The binder, an antibody Fv, covered a patch of helix, strand and loop on methylmalonyl-CoA mutase from Alphaproteobacteria, a surface rich in acidic residues. All structures and binding outcomes here were computed, and none was measured.

Target: MRQDEGLTRSVTRVLLVQLGNPVGDEIAQVVARSLRDLGVDVVYGGLQDSLQDIVQAAMQEDVDVVGVQLDSGNALDVSEKIGGQLSGIKVVQLAPNMTVEEAVTVIKEAGA

Starting design: VH: EVQLVESGGGLVQPGGSLRLSCAASGYSISRYGLHWVRQAPGKGLEWIGGIYLRSNKIIFSPKFKGRFTISADTSKNTAYLQMNSLRAEDTAVYYCARQSYVTPDIYWGQGTLVTVSS VL: DIQMTQSPSSLSASVGDRVTITCRASSSDVTNALHWYQQKPGKAPKLLIYSVSKLQSGVPSRFSGSRSGTDFTLTISSLQPEDFATYYCQQLNQPTTFGQGTKVEIK

Predicted starting complex, target first:
Amino acid sequence: MRQDEGLTRSVTRVLLVQLGNPVGDEIAQVVARSLRDLGVDVVYGGLQDSLQDIVQAAMQEDVDVVGVQLDSGNALDVSEKIGGQLSGIKVVQLAPNMTVEEAVTVIKEAGA
Amino acid sequence: EVQLVESGGGLVQPGGSLRLSCAASGYSISRYGLHWVRQAPGKGLEWIGGIYLRSNKIIFSPKFKGRFTISADTSKNTAYLQMNSLRAEDTAVYYCARQSYVTPDIYWGQGTLVTVSS
Amino acid sequence: DIQMTQSPSSLSASVGDRVTITCRASSSDVTNALHWYQQKPGKAPKLLIYSVSKLQSGVPSRFSGSRSGTDFTLTISSLQPEDFATYYCQQLNQPTTFGQGTKVEIK
């Protein structure tokens, strides 16, 4: 890792988490690896029990973007529920049917 | 390799002041929160506060707010704990630490001893 | 603010014993961001378990962690000579707090 590169320009830092019982945990890991290959600083948080766990993780990890994957069929609007608690942090909800490429694009655009 | 090295500890009289340093290497303190924790002789670990440079946030334990301040110099990759109006109960080993909420990437310095005694 | 009450404060045990240490949170606001540390005299704390139950790399499987409500438990299934130390929990919701510690001594 180049130790100094992040000091001279902004490097997007992303918390990637899952809520509920999502299928395809391996796909989230592929998304994490793909983001890292593109120079994104990824904190892979895995499955979280609650929205409040996600809020605390985002604050403690001091991230720019939180990517949240929900179960298929879950109608929860994560941005509505926790966006106000995360001022300065973009919340991105990853749709159940997103491809790896789509998820990577949405997350990178949120950090731009 | 991530390393944290505290310095600046020593003997100080009650009412005095002391500034501790935490020199970080292997990562940038501008990217991760840095925390101060102390441990009085024979006692437990006690969190003092932390600094998050990405979000320009300093957070303190309510016990320490007012007498202690936390700052950093990103050009030196170093954080500081300024301690004022020191008392005998402030005698402790002071650690700096990089902590993580959801990952095992947790690093501690070796600690620096502060002794407050007349 | 969440306080962690750790029990017992100390215990004496023999090699091979099962040891259980508990941290109780003062509030149901506590999350699964709870870590367990081992500390030996003169050393910085060493992470054993993060996020309630996840083992740090290199930590023996005799260590385990669990949660029931506001109670968090560290278990050592068969105590070894190298396990005589002081153990701390840390909850990481800000402001973060530690339990007061449990000293495990040889009987």
């Amino acid at each position: 890792m180049r130790q100094d590169e992040g000091l001279t320009r902004s490097v997007t830092r992303v918390l990637l988490v899952q809520l509920g019982n999502p299928v395809g945990d391996e796909i989230a890991q592929v998304v994490a690896r793909s983001l890292r290959d593109l120079g994104v600083d990824v904190v892979y948080g895995g499955l979280q029990d609650s929205l409040q766990d996600i809020v605390q993780a985002a604050m403690q990890e001091d991230v720019d973007v939180v990517g949240v994957q929900l179960d298929s069929g879950n109608a929860l609007d994560v941005s509505e529920k926790i966006g106000g608690q995360l001022s300065g942090i973009k919340v991105v909800q990853l749709a159940p049917n997103m491809t790896v490429e789509e998820a990577v694009t949405v997350i990178k655009e949120a950090g731009a | 390799e991530v390393q944290l090295v505290e310095s600046g500890g020593g003997l100080v009289q009650p009412g005095g002041s002391l500034r501790l340093s935490c020199a970080a290497s292997g990562y940038s303190i501008s990217r991760y929160g840095l925390h101060w924790v102390r441990q009085a002789p024979g006692k437990g670990l006690e969190w003092i506060g932390g600094i998050y440079l990405r979000s320009n946030k300093i957070i303190f334990s309510p016990k320490f707010k007012g007498r202690f301040t936390i700052s950093a110099d990103t050009s030196k990759n170093t954080a500081y704990l300024q301690m004022n109006s020191l008392r005998a109960e402030d005698t402790a080993v002071y650690y700096c630490a990089r902590q993580s909420y959801v990952t095992p990437d947790i690093y501690w310095g070796q600690g620096t001893l502060v002794t407050v005694s007349s | 603010d969440i306080q962690m009450t750790q029990s017992p404060s100390s215990l004496s045990a023999s090699v091979g014993d099962r040891v259980t240490i508990t941290c109780r949170a003062s509030s149901s606001d506590v999350t699964n961001a709870l870590h367990w540390y081992q500390q030996k005299p003169g050393k910085a704390p060493k992470l054993l378990i993060y996020s309630v139950s996840k083992l740090q790399s290199g930590v023996p499987s005799r260590f385990s962690g669990s949660r029931s409500g506001t109670d968090f438990t560290l278990t050592i299934s068969s105590l070894q000579p190298e396990d005589f130390a002081t153990y701390y929990c840390q909850q990481l919701n800000q402001p973060t707090t530690f339990g007061q510690g449990t000293k495990v001594e040889i009987k």

Numbering is sequential along each chain; binder residues are marked VH or VL, and unmarked residues belong to the target. Initially, CDR-H1 lay against V11, R13 and D41, CDR-H2 against Q60, D62 and D64, and CDR-H3 around E61. The VL loops reached D49, D53 and Q56. Each step mutated the best design so far, termed the incumbent.

## Step 1

The first mutations were VH L53Q, VL N93M and VL Q94P. VH L53 had grazed D62, VL N93 had rested against Q56, and VL Q94 had brushed Q56 and Q60. When these were introduced, predicted binding improved, and the variant became the incumbent. The replacements kept the same contacts, while VH R54 gained a hydrogen bond to the V11 backbone. Proline may have stiffened CDR-L3, but no mutation was isolated.

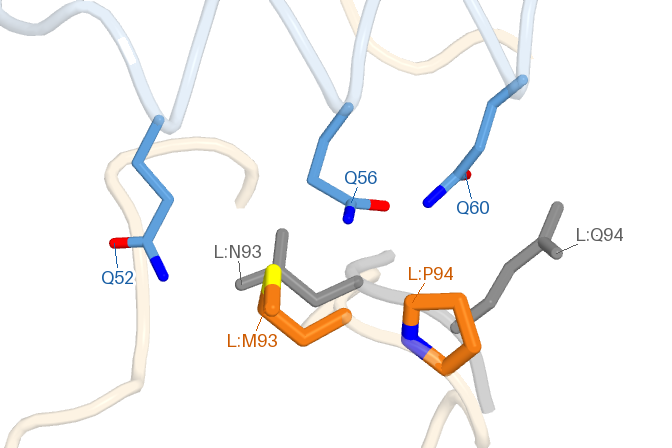
VL N93M and Q94P near Q52, Q56 and Q60, with old side chains gray, new ones orange and target residues blue. The close-ups each come from a single predicted structure, whose polar contacts are dashed; a bond that most other predictions lack is treated as absent in the text.

## Step 2

VL D29E, M93Y and P94N replaced residues that had, respectively, grazed Q52, packed against Q56, and brushed Q56 and Q60. Predicted affinity worsened sharply, and the incumbent stood. VL Y93 contacted Q56 and hydrogen-bonded to D53, VL E29 lost steady contact, and VL N94 remained peripheral. These contacts did not explain the loss.

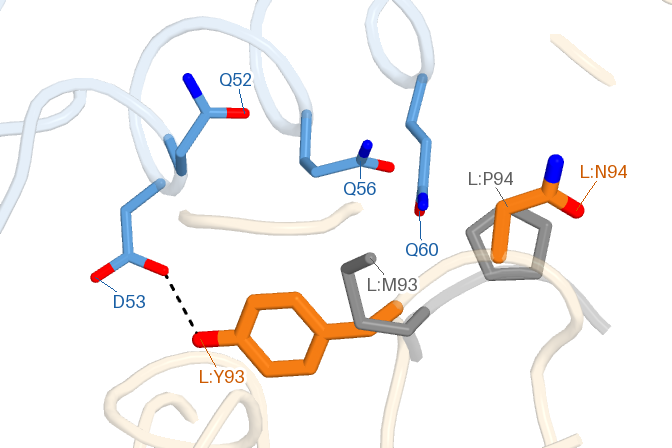
VL M93Y and P94N near Q52, D53, Q56 and Q60.

## Step 3

VH R31L and S55R replaced an arginine that touched V11 and paired with D41, and a serine hydrogen-bonded to D62. Neither design was clearly the better predicted binder, so the incumbent stayed. VH L31 made only glancing contacts, whereas VH R55 paired with D62, bonded to the V63 backbone and touched I89. Gains and losses may have cancelled.

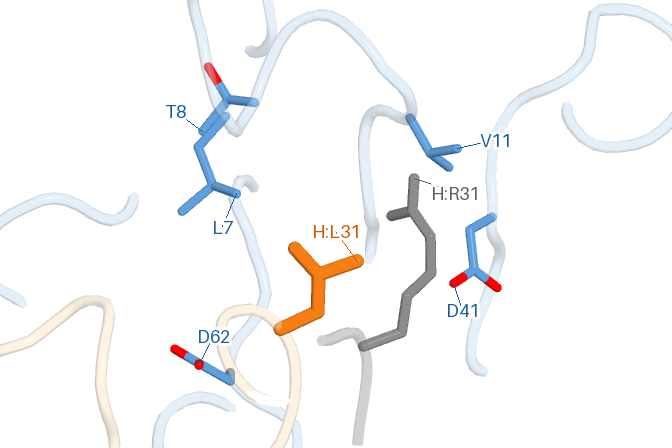
VH R31L near V11, D41 and D62.

## Step 4

VL N32W and L92I altered an asparagine hydrogen-bonded to D49 and a leucine whose backbone bonded to Q60. With both introduced, predicted binding declined steeply, and they were dropped. The variant could not be placed reliably on the target. Tryptophan may have been too bulky for this polar site.

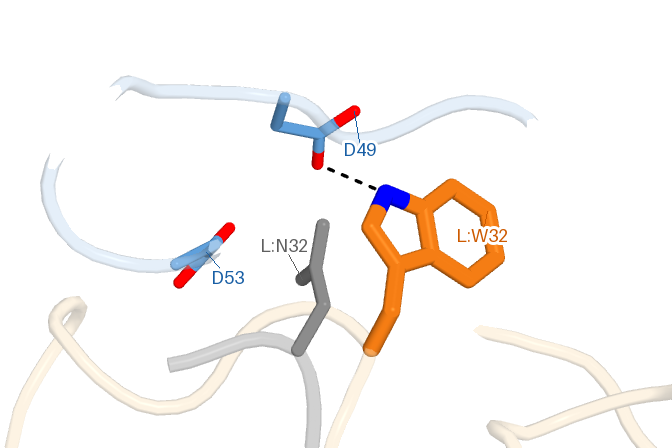
VL N32W near D49 and D53.

## Step 5

VH N56G and S100F accompanied VL T31G and M93S. VH N56 had lacked steady contact, VH S100 had hydrogen-bonded to E61, VL T31 had engaged Q52 and D53, and VL M93 had rested on Q56. Predicted affinity improved, and all four were carried forward.

In a shifted pose, VH F100 packed against E61, VH G56 remained free, and both VL positions loosened their contacts. The VH G33 backbone bonded to D62, VH Y52 reached M59 and VH R54 reached I89, although some polar contacts disappeared. Added hydrophobic packing plausibly outweighed those losses.

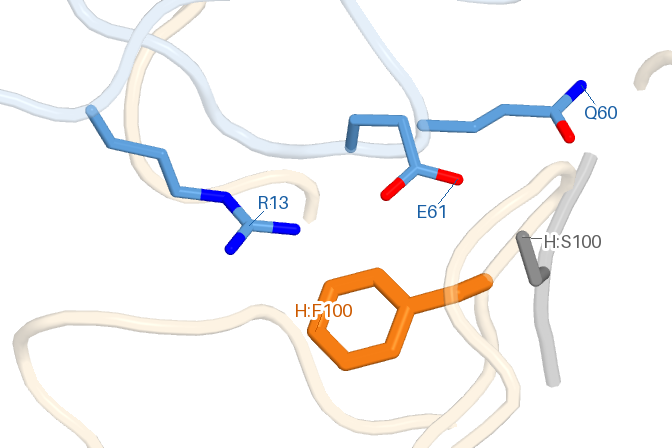
VH S100F near R13, Q60 and E61.

## Step 6

VH Y52N and I59V changed a CDR-H2 tyrosine lying against M59 and Q60 and an isoleucine grazing M59. Of the two designs, the incumbent was by far the better predicted binder. The variant yielded no dependable pose, perhaps because asparagine could not replace the ring's broad packing surface.

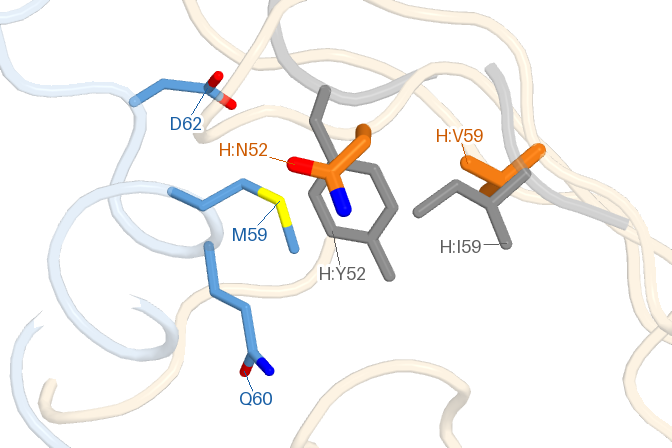
VH Y52N and I59V, laid onto the earlier pose, near M59, Q60 and D62.

## Step 7

VH Y32L, Y52V, R54N and T103F came together. The tyrosines had covered R13, M59 and Q60, the arginine had contacted D62, V63 and I89 and paired with D64, and the threonine had hydrogen-bonded to R13 and E61. On their introduction, modelled binding fell sharply, and none was kept. No reliable complex emerged, probably because several anchors vanished at once.

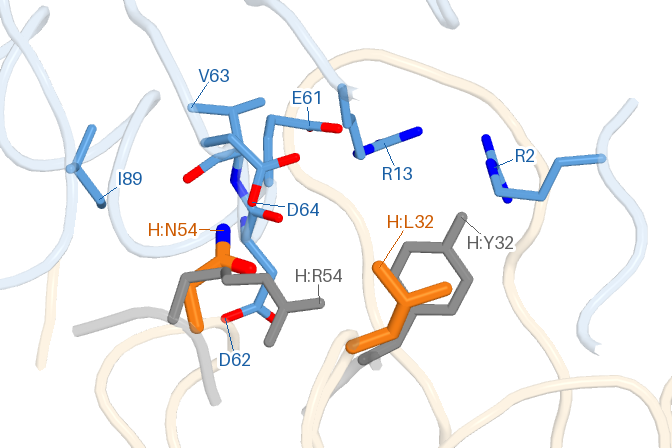
VH R54N and Y32L, laid onto the earlier pose, near R13, D62, D64 and I89.

## Step 8

VH I59R, F100W and Y101P were combined with VL D29Y. VH I59 and VL D29 had skimmed M59 and D53, respectively, VH F100 had touched E61, and VH Y101 had engaged Q48, A57, Q60 and E61. Expected affinity worsened greatly, leaving the incumbent in place. The pose was uncertain. Proline lacks both an aromatic ring and an amide hydrogen, so it may have disrupted packing and the backbone bond to E61.

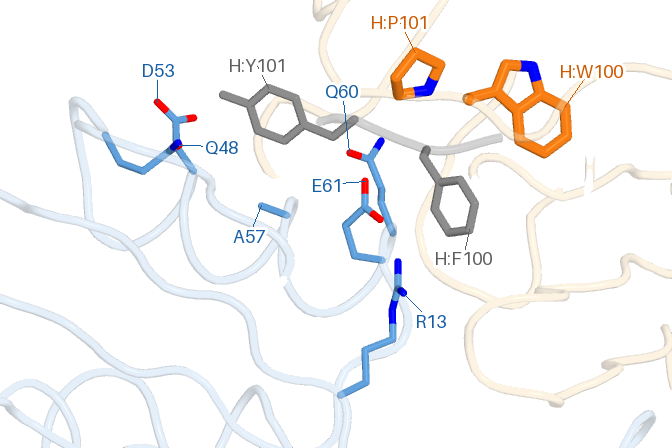
VH Y101P and F100W near Q48, A57, Q60 and E61.

## Step 9

The mutations were VH Y52K, Q53H, V102Y and T103E. The CDR-H2 pair had contacted M59, Q60 and D62, and the CDR-H3 pair R13, V43 and E61. The incumbent remained much the better predicted binder. The variant docked differently: VH K52 and H53 met D62, VH Y102 lay against Q56 and M59, and VH E103 grazed Q60. Extra bulk and a negative charge near E61 may have displaced CDR-H3.

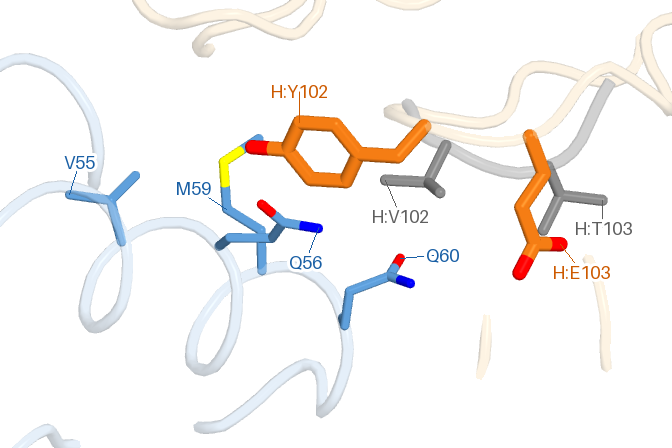
VH V102Y and T103E near Q56, M59 and Q60, with the old binder laid onto the new pose.

## Step 10

VH Y32D and VL N32P replaced a tyrosine resting on R13 and an asparagine brushing D49. When both entered the incumbent, predicted binding declined severely, and they were discarded. No trustworthy pose was found. Aspartate removed aromatic packing and added negative charge near an acidic surface, while proline may have distorted CDR-L1.

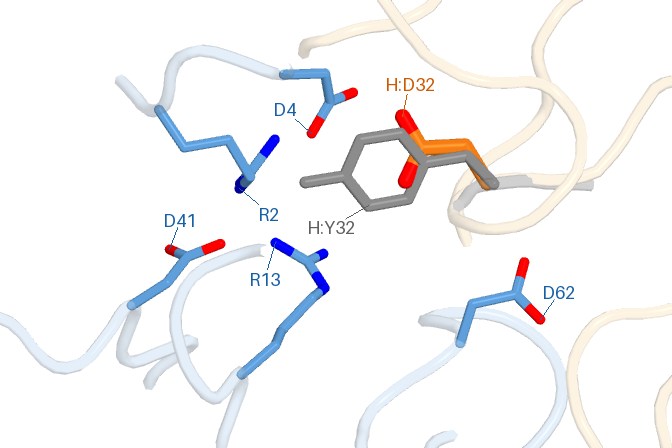
VH Y32D, laid onto the earlier pose, near R13, D41 and D62.

## Step 11

VH Q53L and I106N accompanied VL S93Y. The VH Q53 backbone had bonded to D62, VH I106 had lacked steady contact, and VL S93 had skimmed Q56 and Q60. Computed affinity worsened markedly, and the incumbent stayed. VH L53 only grazed D62, VH N106 remained free, VL Y93 pressed against Q56, and VH R54 lost its packing with V63 and I89. As in step 2, tyrosine at VL 93 accompanied a large loss, suggesting that its bulk disturbed contacts elsewhere.

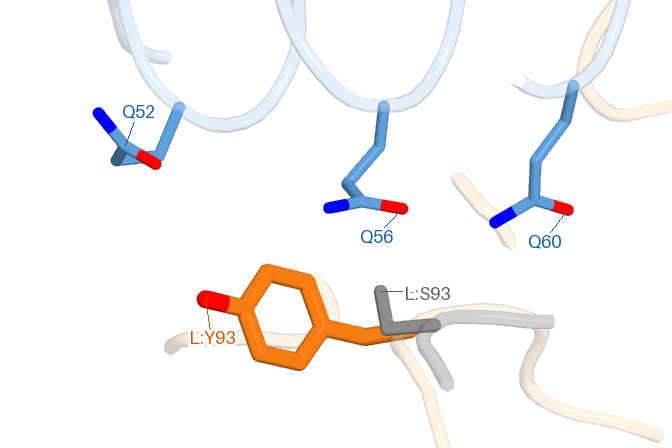
VL S93Y near Q52, Q56 and Q60.

## Step 12

VH Y32G and T103V were joined by VL S93A. The tyrosine had covered R13, the threonine had bonded to R13 and E61, and the serine had brushed Q56 and Q60. Between the two designs, predictions strongly favored the incumbent. The pose shifted, leaving VH G32 and V103 with faint contacts and VL A93 with no steady ones. Valine resembles threonine in shape but lacks its hydroxyl, so lost hydrogen bonds probably compounded the loss of the ring.

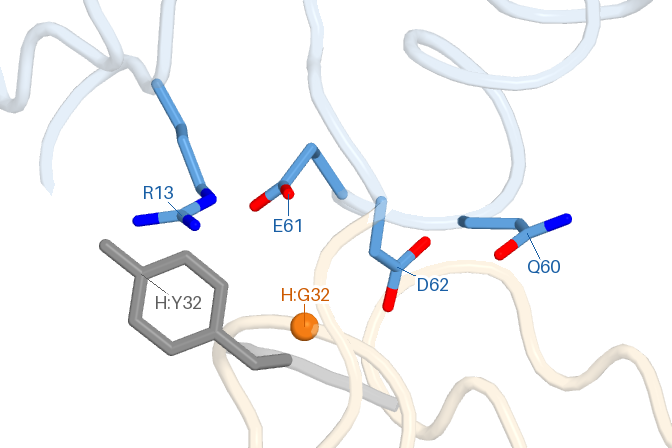
VH Y32G near R13, Q60, E61 and D62, with the old binder laid onto the new pose.

## Step 13

VH S55T and VL T96S changed a serine lightly touching M59, S87 and I89 and a threonine without steady contact. When they were introduced, predicted binding improved, and both were retained. VH T55 nestled against M59, L86 and I89, VH Y101 gained packing with Q56 and E61, and VL S96 stayed clear. The added methyl group likely suited this hydrophobic patch, although an indirect VL contribution could not be excluded.

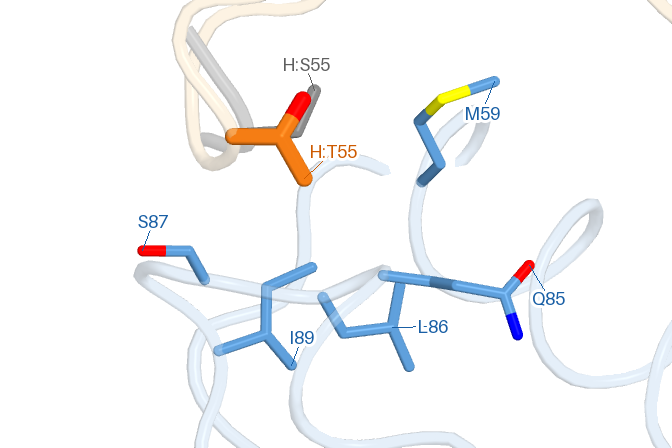
VH S55T near M59, L86, S87 and I89.

## Step 14

VH G33D and Y52Q came with VL P94L. The glycine backbone had bonded to D62, the tyrosine had covered M59 and Q60, and the proline had touched M59. Predicted affinity worsened sharply, and the variant was set aside. It had no reliable pose. Repulsion between the new aspartate and D62, or poorer packing around M59, could have been responsible.

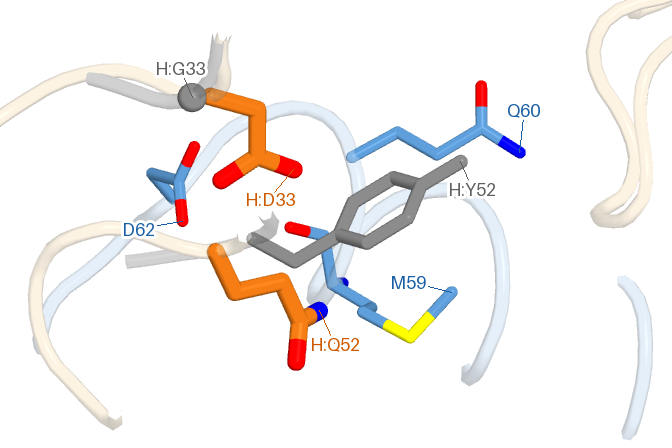
VH Y52Q and G33D, laid onto the earlier pose, near M59, Q60 and D62.

## Step 15

VH T55R and VL G31R replaced the threonine against M59, L86 and I89 and a glycine grazing D53. The better predicted binder, by a wide margin, was the incumbent. In a shifted pose, VH R55 repeated its step 3 contacts and VL R31 touched Q52. Arginine at VH 55 may have cost more here because it displaced a well-packed threonine, though the accompanying mutation also differed.

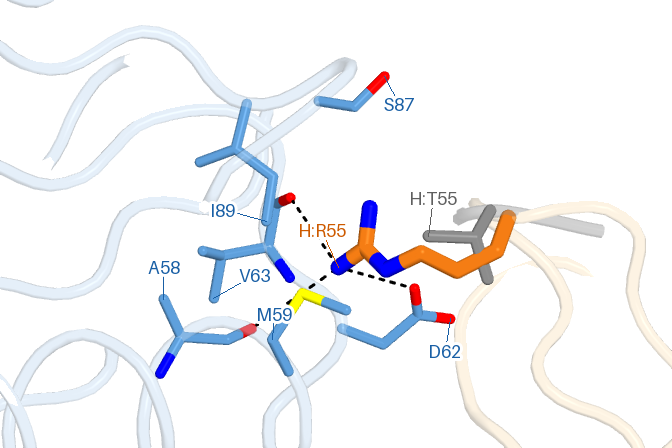
VH T55R near M59, D62, V63 and I89, with the old binder laid onto the new pose.

## Step 16

VH F100Q and Y101R exchanged two CDR-H3 aromatics. Both had touched E61, and the tyrosine had also covered Q56, A57 and Q60 and bonded to Q48. With these introduced, modelled binding declined steeply, and neither was kept. VH Q100 bonded to D62, and VH R101 paired with D53 but lost Q48. The new polar contacts apparently could not substitute for aromatic packing.

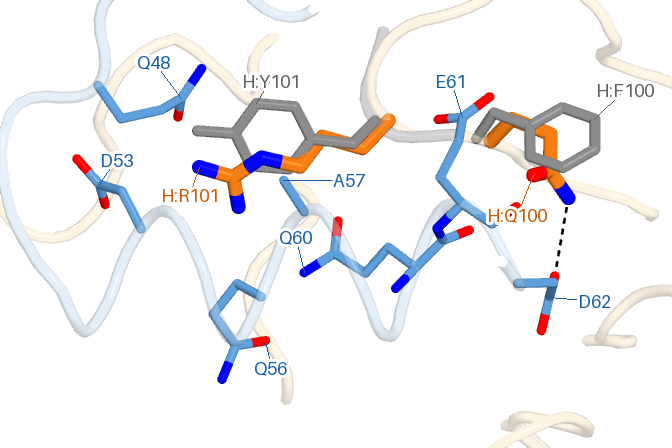
VH Y101R and F100Q near Q48, D53, Q60, E61 and D62.

## Step 17

VH I106N was combined with VL D29E and A33G. Of the original residues, only VL D29 had touched the target, lightly, at D53. Predicted affinity was roughly maintained, and the incumbent stayed. None of the replacements made steady contact, and changes elsewhere may have balanced out. This tolerance suggested that VL D29E and VH I106N had not driven the losses in steps 2 and 11.

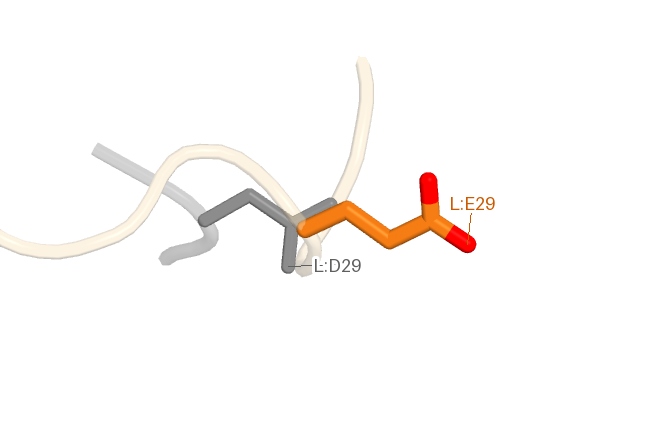
VL D29E, with no target residue close enough to be drawn.

## Final design

The step 13 design was the best overall and was predicted to bind far better than the start. It carried VH L53Q, S55T, N56G and S100F, and VL T31G, N93S, Q94P and T96S.

Final sequence: VH: EVQLVESGGGLVQPGGSLRLSCAASGYSISRYGLHWVRQAPGKGLEWIGGIYQRTGKIIFSPKFKGRFTISADTSKNTAYLQMNSLRAEDTAVYYCARQFYVTPDIYWGQGTLVTVSS VL: DIQMTQSPSSLSASVGDRVTITCRASSSDVGNALHWYQQKPGKAPKLLIYSVSKLQSGVPSRFSGSRSGTDFTLTISSLQPEDFATYYCQQLSPPSTFGQGTKVEIK

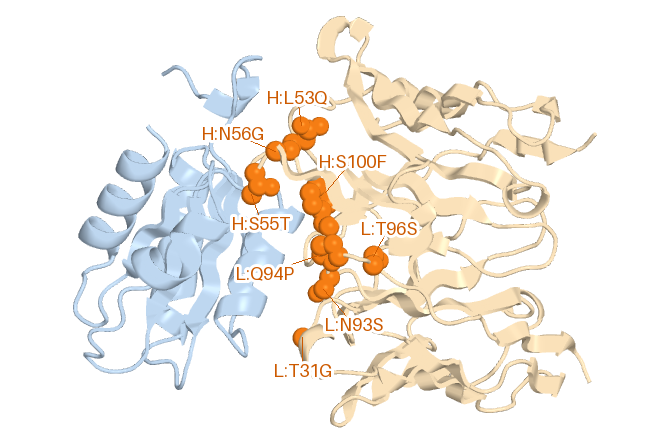
The final complex, with the target pale blue, the binder pale orange and side chains differing from the start as orange spheres.

## What the predictions favored

Because mutations always came in groups, preferences at single positions remained inferences. The predictions favored a VH-dominated interface that held E61 and D62 largely through backbone hydrogen bonds, from VH 101–103 and from VH G33, Q53 and R54, respectively. Arginine at VH 54 paired with D64, and the threonine hydroxyl at VH 103 bonded to R13 and E61.

Around this polar core, they favored aromatics at VH 32 against R13, at VH 52 against M59 and Q60, and at VH 100 and 101 along the helix bearing E61. Compact branched residues suited VH 55, beside M59, L86 and I89, and VH 102, beside V43. A modest VL edge sufficed, with glycine at 31, serine at 93 and proline at 94.

The predictions disfavored designs with acidic residues at VH 32, 33 or 103, large aromatics at VL 32 or 93, or close packing traded for new salt bridges, even on this acidic surface.